Side-chain substitutions in a minibinder against an archaeal nucleotidyltransferase domain-containing protein

A helix-borne tryptophan marked one end of the target site on this archaeal nucleotidyltransferase domain-containing protein, beside a hydrophobic strand with an open backbone edge. The 74-residue starting binder paired its own strand with that edge and laid its first helix alongside. All structures and binding effects were computed rather than measured.

Target sequence: MFRGLWDEAVSAFSFRLRQELGNLLLCVVASPREDAQVKGANVLVVLAEDRFELRARVLEVARSVGREVKSITITPFITTAEDEYVIRVFQESWKRGTDA

Starting binder: QYLYVDPNAFSSKKQIRAVLRAIRLFIRSSSSDSDEAEELEEMLDDFMKKLSSSTTTIEEALAAFQPFLKRLFQ

In silico complex, binder last:
Amino acid sequence: MFRGLWDEAVSAFSFRLRQELGNLLLCVVASPREDAQVKGANVLVVLAEDRFELRARVLEVARSVGREVKSITITPFITTAEDEYVIRVFQESWKRGTDA
Amino acid sequence: QYLYVDPNAFSSKKQIRAVLRAIRLFIRSSSSDSDEAEELEEMLDDFMKKLSSSTTTIEEALAAFQPFLKRLFQ
């Protein structure tokens, strides 16, 4: 089975983010397709803390990976446990993309 | 690949609940076998109920979370 550019980009994004944030990164969930977006995002990132520096780092990694894996745009939605409602909204929207 | 979870990073039940909601998204988006997806969602729902109990400690929640993650990544 041949991996697409989106698979490559998601793997690189998750790997780099884990390296840079360590235990501050709780979870990364990527859409199965680049164009399957919720509120303009195709990746959900859950952080342990809501700090501007961490949010900036996530966006910087997304930009960097997107340039390296050309023709791919990673648009992360960044949240913490404080925004349970936002995660629920994400959950309901991506449900439509799975043919369920 | 489409899901990364650090099982050692959690310091509260609220964090575990938030990540469980994200994991449900992964289950629904990655399932090619609807019976397996249903089973995983039932396990997730059962775990969510345990987390809702005011008597469940963070230590108990983490201990239950590890087997769930192992099953999910099989």
């Amino acid at each position: 089975m041949f991996r697409g550019l989106w698979d490559e980009a998601v793997s690189a994004f998750s790997f780099r983010l884990r390296q840079e944030l360590g235990n501050l990164l709780l979870c990364v969930v990527a859409s199965p397709r680049e164009d399957a977006q919720v509120k303009g995002a195709n990746v959900l990132v859950v952080l342990a803390e809501d700090r501007f520096e961490l949010r900036a780092r996530v966006l910087e990694v997304a930009r960097s990976v997107g340039r390296e894996v050309k023709s791919i745009t990673i648009t992360p939605f960044i949240t913490t446990a404080e925004d349970e409602y936002v995660i629920r909204v994400f959950q309901e929207s991506w449900k439509r993309g799975t043919d369920a | 690949q489409y899901l990364y979870v650090d099982p050692n990073a959690f310091s509260s039940k609220k964090q575990i609940r938030a990540v469980l909601r994200a994991i449900r998204l992964f289950i629904r988006s990655s399932s090619s076998d609807s019976d397996e997806a249903e089973e995983l969602e039932e396990m997730l729902d059962d775990f969510m109920k345990k987390l809702s109990s005011s008597t469940t400690t963070i230590e108990e929640a983490l201990a239950a979370f590890q087997p769930f993650l192992k099953r999910l990544f099989q």

Substitutions always refer to the binder and were made in the current lead, initially the starting design.

Trial 1 put methionine in place of Gln1, isoleucine in place of Tyr4 and Arg21, and glutamine in place of Arg24. Tyr4 had packed on target Arg18, Leu25 and Val28, and Arg21 had paired with target Glu84; the others made only glancing contact. Predicted affinity after these substitutions was greatly reduced. No reliable pose emerged, leaving the cause unresolved.

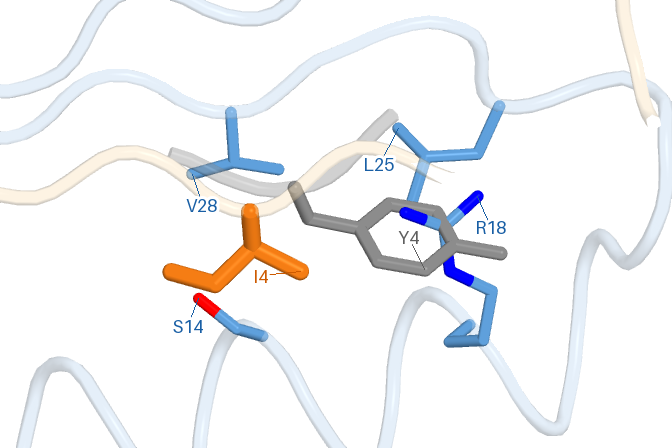
Isoleucine (orange) in place of Tyr4 (gray), with target Ser14, Arg18, Leu25 and Val28 (blue). Throughout, dashed lines are the polar contacts of just the one model drawn; a bond that most other predictions lack is treated as absent in the text.

Trial 2 put asparagine in place of Asp6, a loop residue backbone-bonded to target Leu26, and leucine in place of Arg21, which lay near both target Glu84 and Arg88. Predicted affinity for the variant went up, and it became the current lead. Asn6 added hydrogen bonds to target Asn23 and the backbone of Gly22 and Leu25, while Leu21 packed on target Glu84, Ile87 and Arg88. An amide can donate hydrogen bonds where a carboxylate cannot, and leucine avoids repelling arginine; either may have helped.

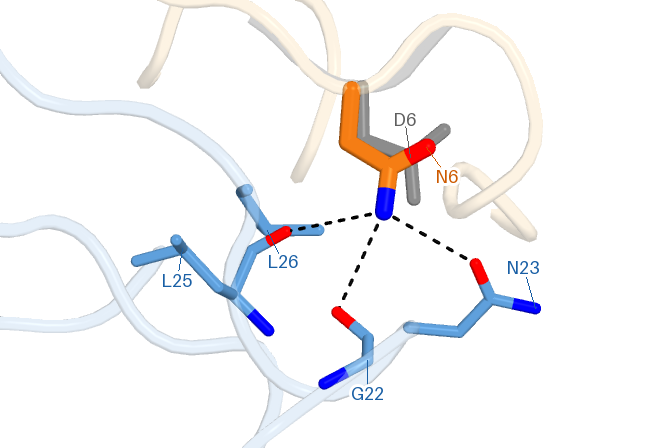
Asparagine in place of Asp6, with target Gly22, Asn23, Leu25 and Leu26.

Trial 3 put tyrosine in place of Leu25, which packed on target Phe90, Gln91 and Trp94, and asparagine in place of Ser29, which grazed target Pro32 and Trp94. The modelled interface strengthened, and both were carried forward. Tyr25 traded target Trp94 for Val29 and a hydrogen bond to Ser31, a plausible source of the gain, while Asn29 remained peripheral.

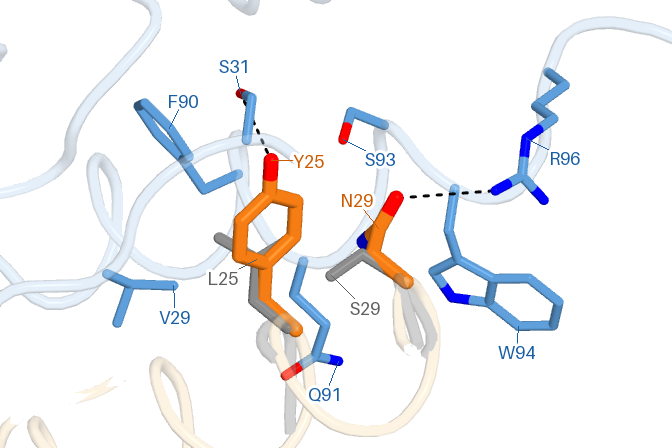
Tyrosine in place of Leu25 and asparagine in place of Ser29, with target Val29, Ser31, Phe90, Gln91 and Trp94.

Trial 4 put histidine in place of the hydrogen-bonding Asn6 and glutamine in place of Arg17, which paired with target Glu84. The variant was predicted to bind far more weakly than the current lead. His6 lost the side-chain bonds to the target backbone, Gln17 made no stable contact, and binder Lys14 lost its salt bridge.

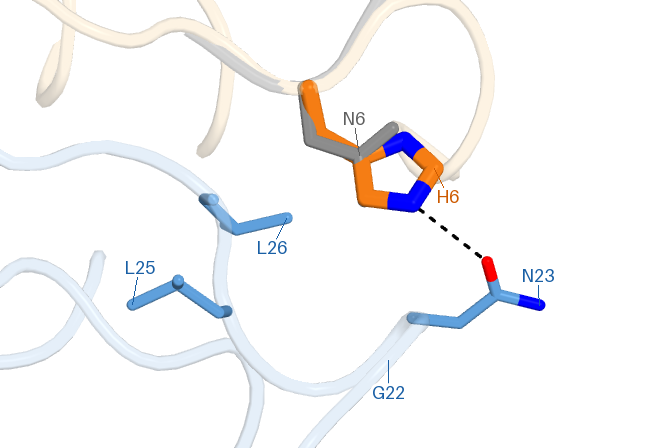
Histidine in place of Asn6, with target Gly22, Asn23, Leu25 and Leu26.

Trial 5 combined histidine in place of Asn6 with alanine in place of Arg28, which rested on target Trp94. The computed effect on binding was strongly negative. Ala28 still touched the tryptophan, but His6 again missed the backbone of target Gly22 and Leu25. The repetition suggested that a ring could not mimic the amide.

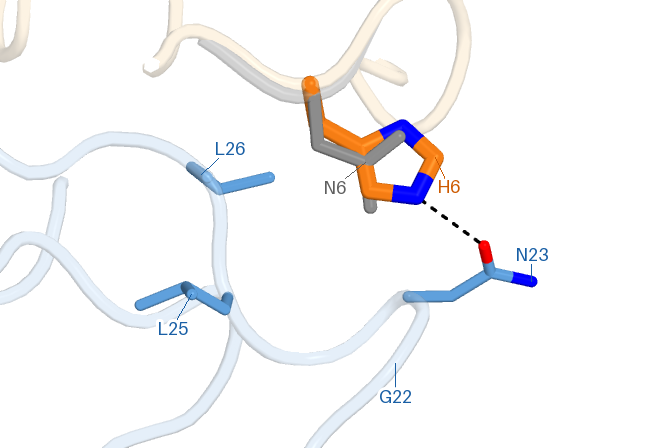
Histidine in place of Asn6, with target Gly22, Asn23, Leu25 and Leu26.

Trial 6 put tyrosine in place of Leu3, which skimmed the target strand, and asparagine in place of Lys14, which packed on target Ala81 and paired with Glu82. Predicted affinity was reduced. Tyr3 added no packing, and Asn14, perhaps too short, lost both contacts.

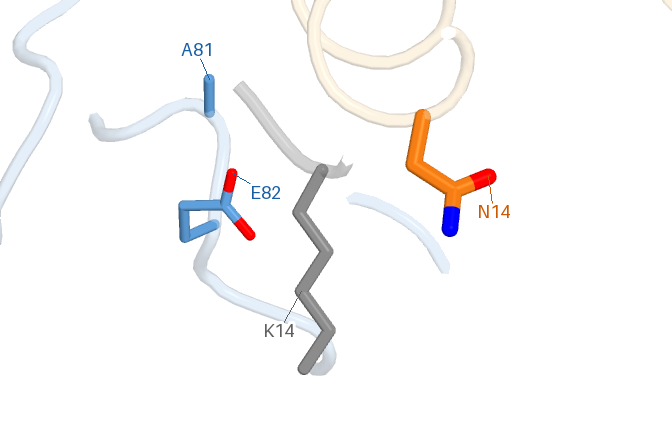
Asparagine in place of Lys14, with target Ala81 and Glu82.

Trial 7 put leucine in place of Ala9 and tryptophan in place of Phe10, Leu21 and Tyr25. These had touched target Asn23, Leu26, Ile87 and the Phe90 region, respectively. Predicted affinity fell sharply. The pose shifted, Trp10 lost contact and Trp25 reached target Val38, Lys39 and Phe77, suggesting too much combined bulk.

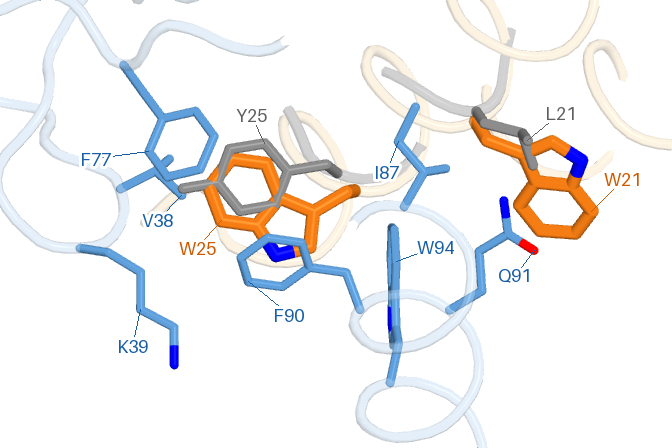
Tryptophan in place of Tyr25 and Leu21, with the old binder overlaid on the new pose and target Val38, Lys39, Phe77, Ile87, Phe90 and Gln91.

Trial 8 put glycine in place of Gln1, methionine in place of Leu3, phenylalanine in place of Tyr4 and isoleucine in place of Ala22. Only Tyr4 had packed firmly, on target Arg18, Leu25 and Val28. The modelled interface weakened greatly. Ile22 reached target Leu44, Val86 and Phe90, but binder Leu21 left target Ile87, so the larger residue may have displaced the helix.

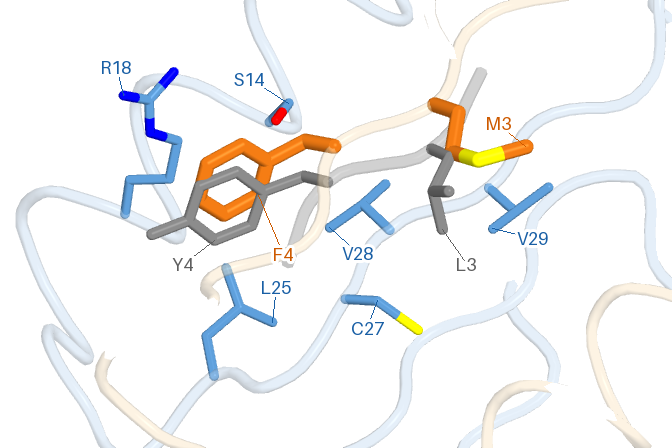
Phenylalanine in place of Tyr4 and methionine in place of Leu3, with target Arg18, Leu25, Val28 and Val29.

Trial 9 put isoleucine in place of Tyr2, leucine in place of Gln15, valine in place of Ala18 and histidine in place of Tyr25. Tyr2 had packed on target Val10 and Val28 and bonded to Ser14; Gln15 and Ala18 had touched target Ala81, and Tyr25 the Phe90 region. The variant was predicted to be a far weaker binder. It had no dependable pose, so no single substitution could be blamed.

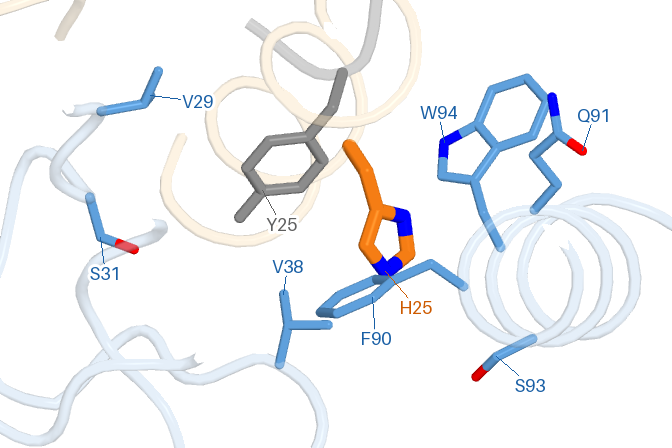
Histidine in place of Tyr25, with target Val29, Ser31, Phe90 and Gln91.

Trial 10 put isoleucine in place of Gln1 and lysine in place of Asn8, which lightly touched target Pro32 and Asn23, respectively. The computed effect was strongly negative. Neither new residue packed, and binder Asn6 and Lys14 lost interactions, for reasons the local contacts did not explain.

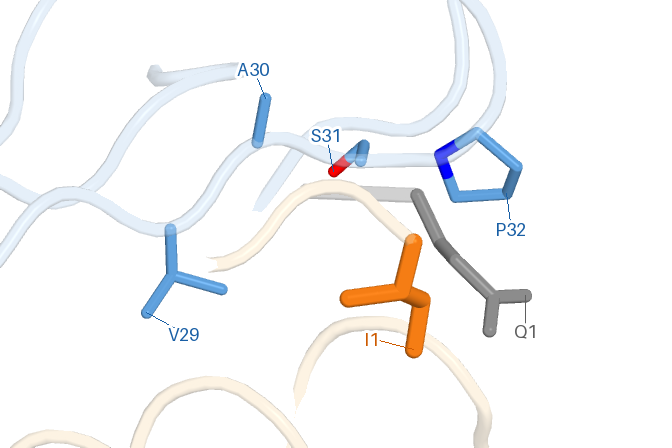
Isoleucine in place of Gln1, with target Val29, Ala30, Ser31 and Pro32.

Trial 11 put leucine in place of both the peripheral Gln1 and Val19, which packed on target Cys27. Predicted affinity was greatly reduced. No credible pose was found; crowding at position 19 was one possible cause.

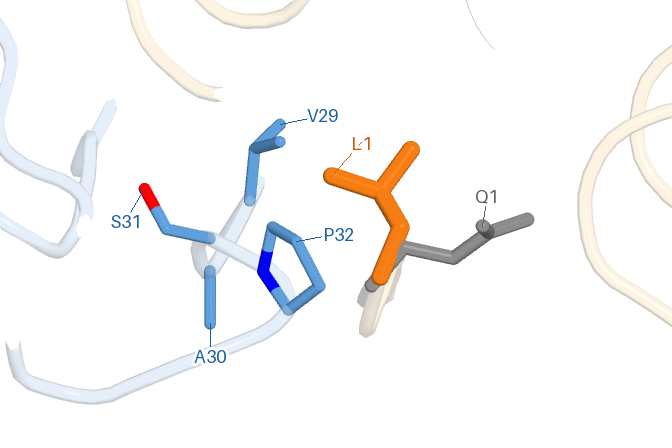
Leucine in place of Gln1, with target Val29, Ala30, Ser31 and Pro32.

Trial 12 put alanine in place of Arg17, the partner of target Glu84, and glycine in place of Ala22, which grazed target Cys27, Val29, Leu44 and Ile87. Predicted affinity dropped steeply. Ala17 made no lasting contact and the pose moved, possibly because glycine loosened the helix.

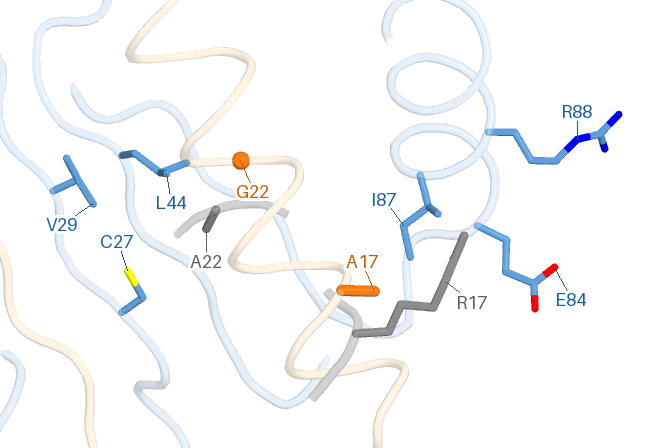
Glycine in place of Ala22 and alanine in place of Arg17, with target Cys27, Val29, Leu44, Glu84 and Ile87.

Trial 13 put serine in place of Gln1, isoleucine in place of Leu3, leucine in place of Tyr25 and valine in place of Phe47. Tyr25 had engaged target Val29, Ser31, Phe90 and Gln91; the others had little or no contact. The modelled interface strengthened, making this the current lead. Ile3 packed on target Cys27 and Val29, Leu25 on target Phe90 and Trp94, and binder Asn29 on target Pro32. Branched isoleucine suits strands and may have contributed, although its effect was not isolated.

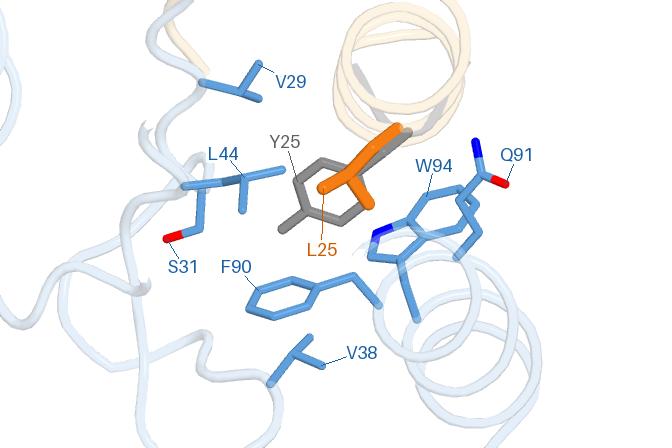
Leucine in place of Tyr25, with target Val29, Ser31, Phe90, Gln91 and Trp94.

Trial 14 put valine in place of both Gln15, which packed on target Leu26, and Phe26, which brushed target Val29. The variant was predicted to bind much more weakly. Both valines packed on those residues, but binder Ala9 and Phe10 lost their contacts. Valine's poor fit to helices may have disturbed the neighboring loop.

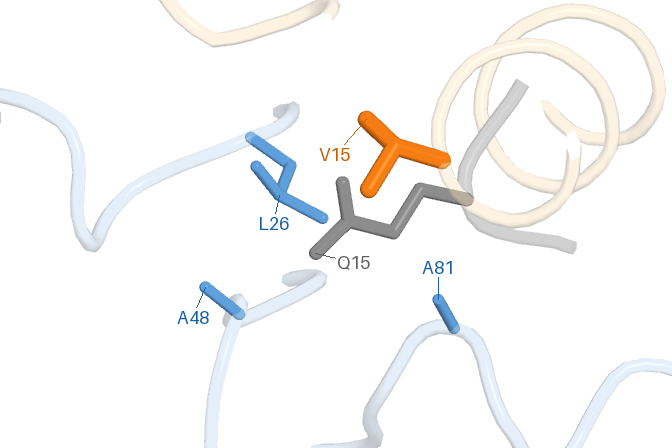
Valine in place of Gln15, with target Leu26, Ala48 and Ala81.

Trial 15 put glutamine in place of Lys14 and histidine in place of Arg17, the partners of target Glu82 and Glu84. The computed effect was about neutral, and the current lead was kept. Gln14 packed on target Ala81 and bonded to its backbone, while His17 made no stable contact. Both salt bridges thus appeared dispensable here.

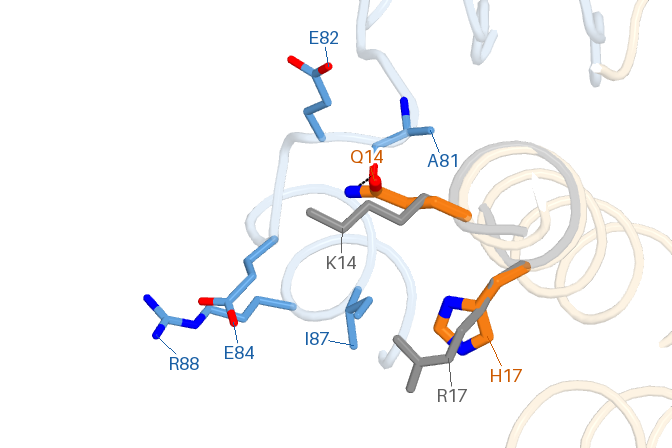
Glutamine in place of Lys14 and histidine in place of Arg17, with target Ala81, Glu82 and Glu84.

Trial 16 put isoleucine in place of Val5, methionine in place of Phe10, alanine in place of Leu25 and phenylalanine in place of Ile58. Phe10 had covered target Leu26, and Leu25 had covered target Phe90 and Trp94; the others had little or no contact. Predicted affinity was reduced. Met10 and Ala25 only skimmed the target, so lost hydrophobic packing was the likely cost.

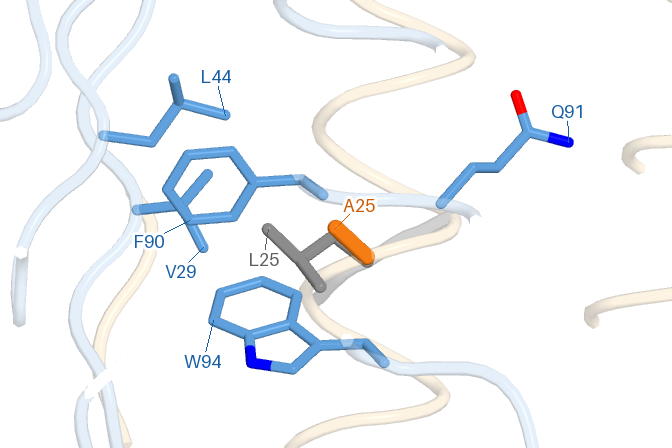
Alanine in place of Leu25, with target Phe90, Gln91 and Trp94.

Trial 17 put isoleucine in place of Lys14, beside target Ala81 and Glu82, and tryptophan in place of Leu21, which lay on target Glu84, Ile87, Arg88 and Gln91. Predicted affinity stayed about the same, and neither was adopted. Ile14 kept the alanine contact, and Trp21 kept the packing while bonding to target Glu84, suggesting room for a large ring.

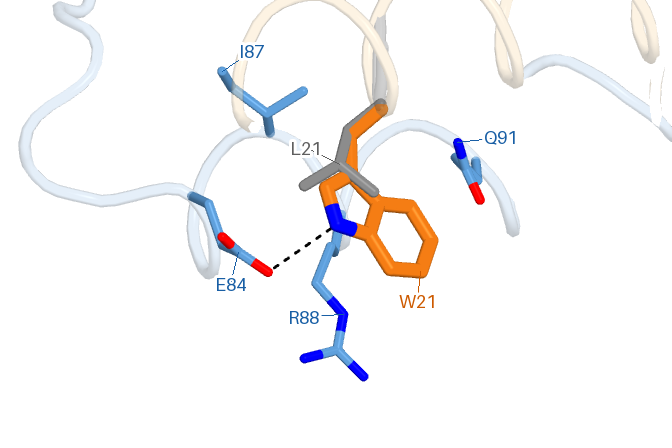
Tryptophan in place of Leu21, with target Glu84, Ile87, Arg88 and Gln91.

Trial 18 put tyrosine in place of Gln15 and leucine in place of Ala18, which touched target Leu26 and Ala81, respectively. The modelled interface weakened greatly. Both made additional contacts, Leu18 reaching target Val46, Glu84 and Ile87, but binder Asn6, Ala9 and Phe10 lost interactions. The added bulk may have pried the loop away.

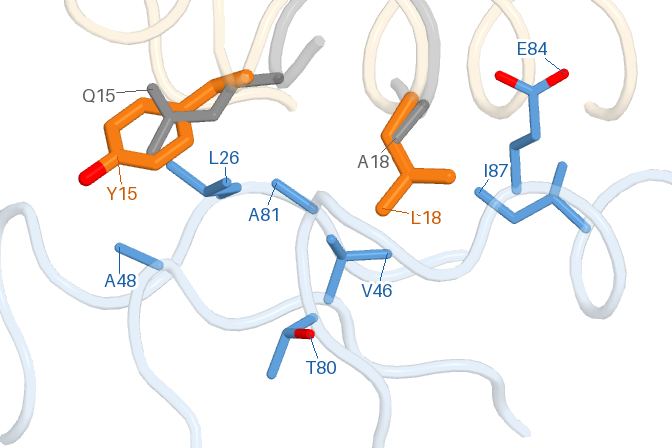
Leucine in place of Ala18 and tyrosine in place of Gln15, with target Leu26, Val46, Ala81, Glu84 and Ile87.

The best design came from trial 13, with a confidently modelled interface and predicted binding far better than at the start. It carried Ser1, Ile3, Asn6, Leu21, Asn29 and Val47, with Leu25 restored.

Final binder: SYIYVNPNAFSSKKQIRAVLLAIRLFIRNSSSDSDEAEELEEMLDDVMKKLSSSTTTIEEALAAFQPFLKRLFQ

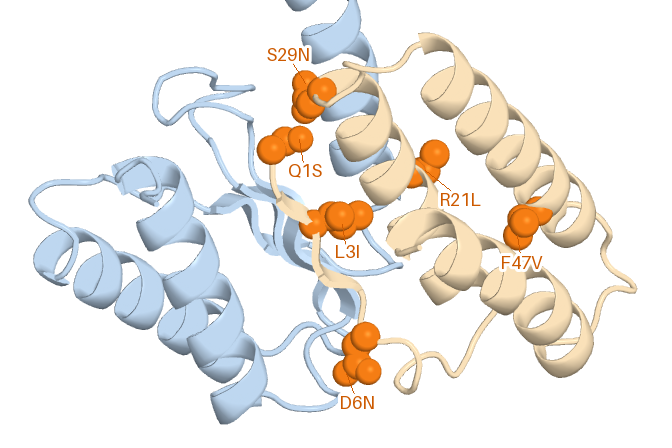
The final complex, with the target pale blue, the binder pale orange and side chains differing from the start as orange spheres.

Overall, the predictions favored a binder strand paired with target Val28 and Ala30, carrying tyrosines at positions 2 and 4 and isoleucine at 3. They favored asparagine at binder position 6 to bond with the target's Gly22 to Leu25 segment, and phenylalanine at 10 over target Leu26. Along the binder helix, position 14 suited a side chain reaching target Ala81, position 21 leucine or tryptophan over target Ile87, and position 25 leucine or tyrosine against target Phe90. Packing and hydrogen bonds appeared to matter more than salt bridges.

The predictions disfavored histidine at binder position 6, larger residues at 18 and 19, and replacement of Gln15 or Ala22. Because substitutions were always tested in groups, each of these preferences remained an inference.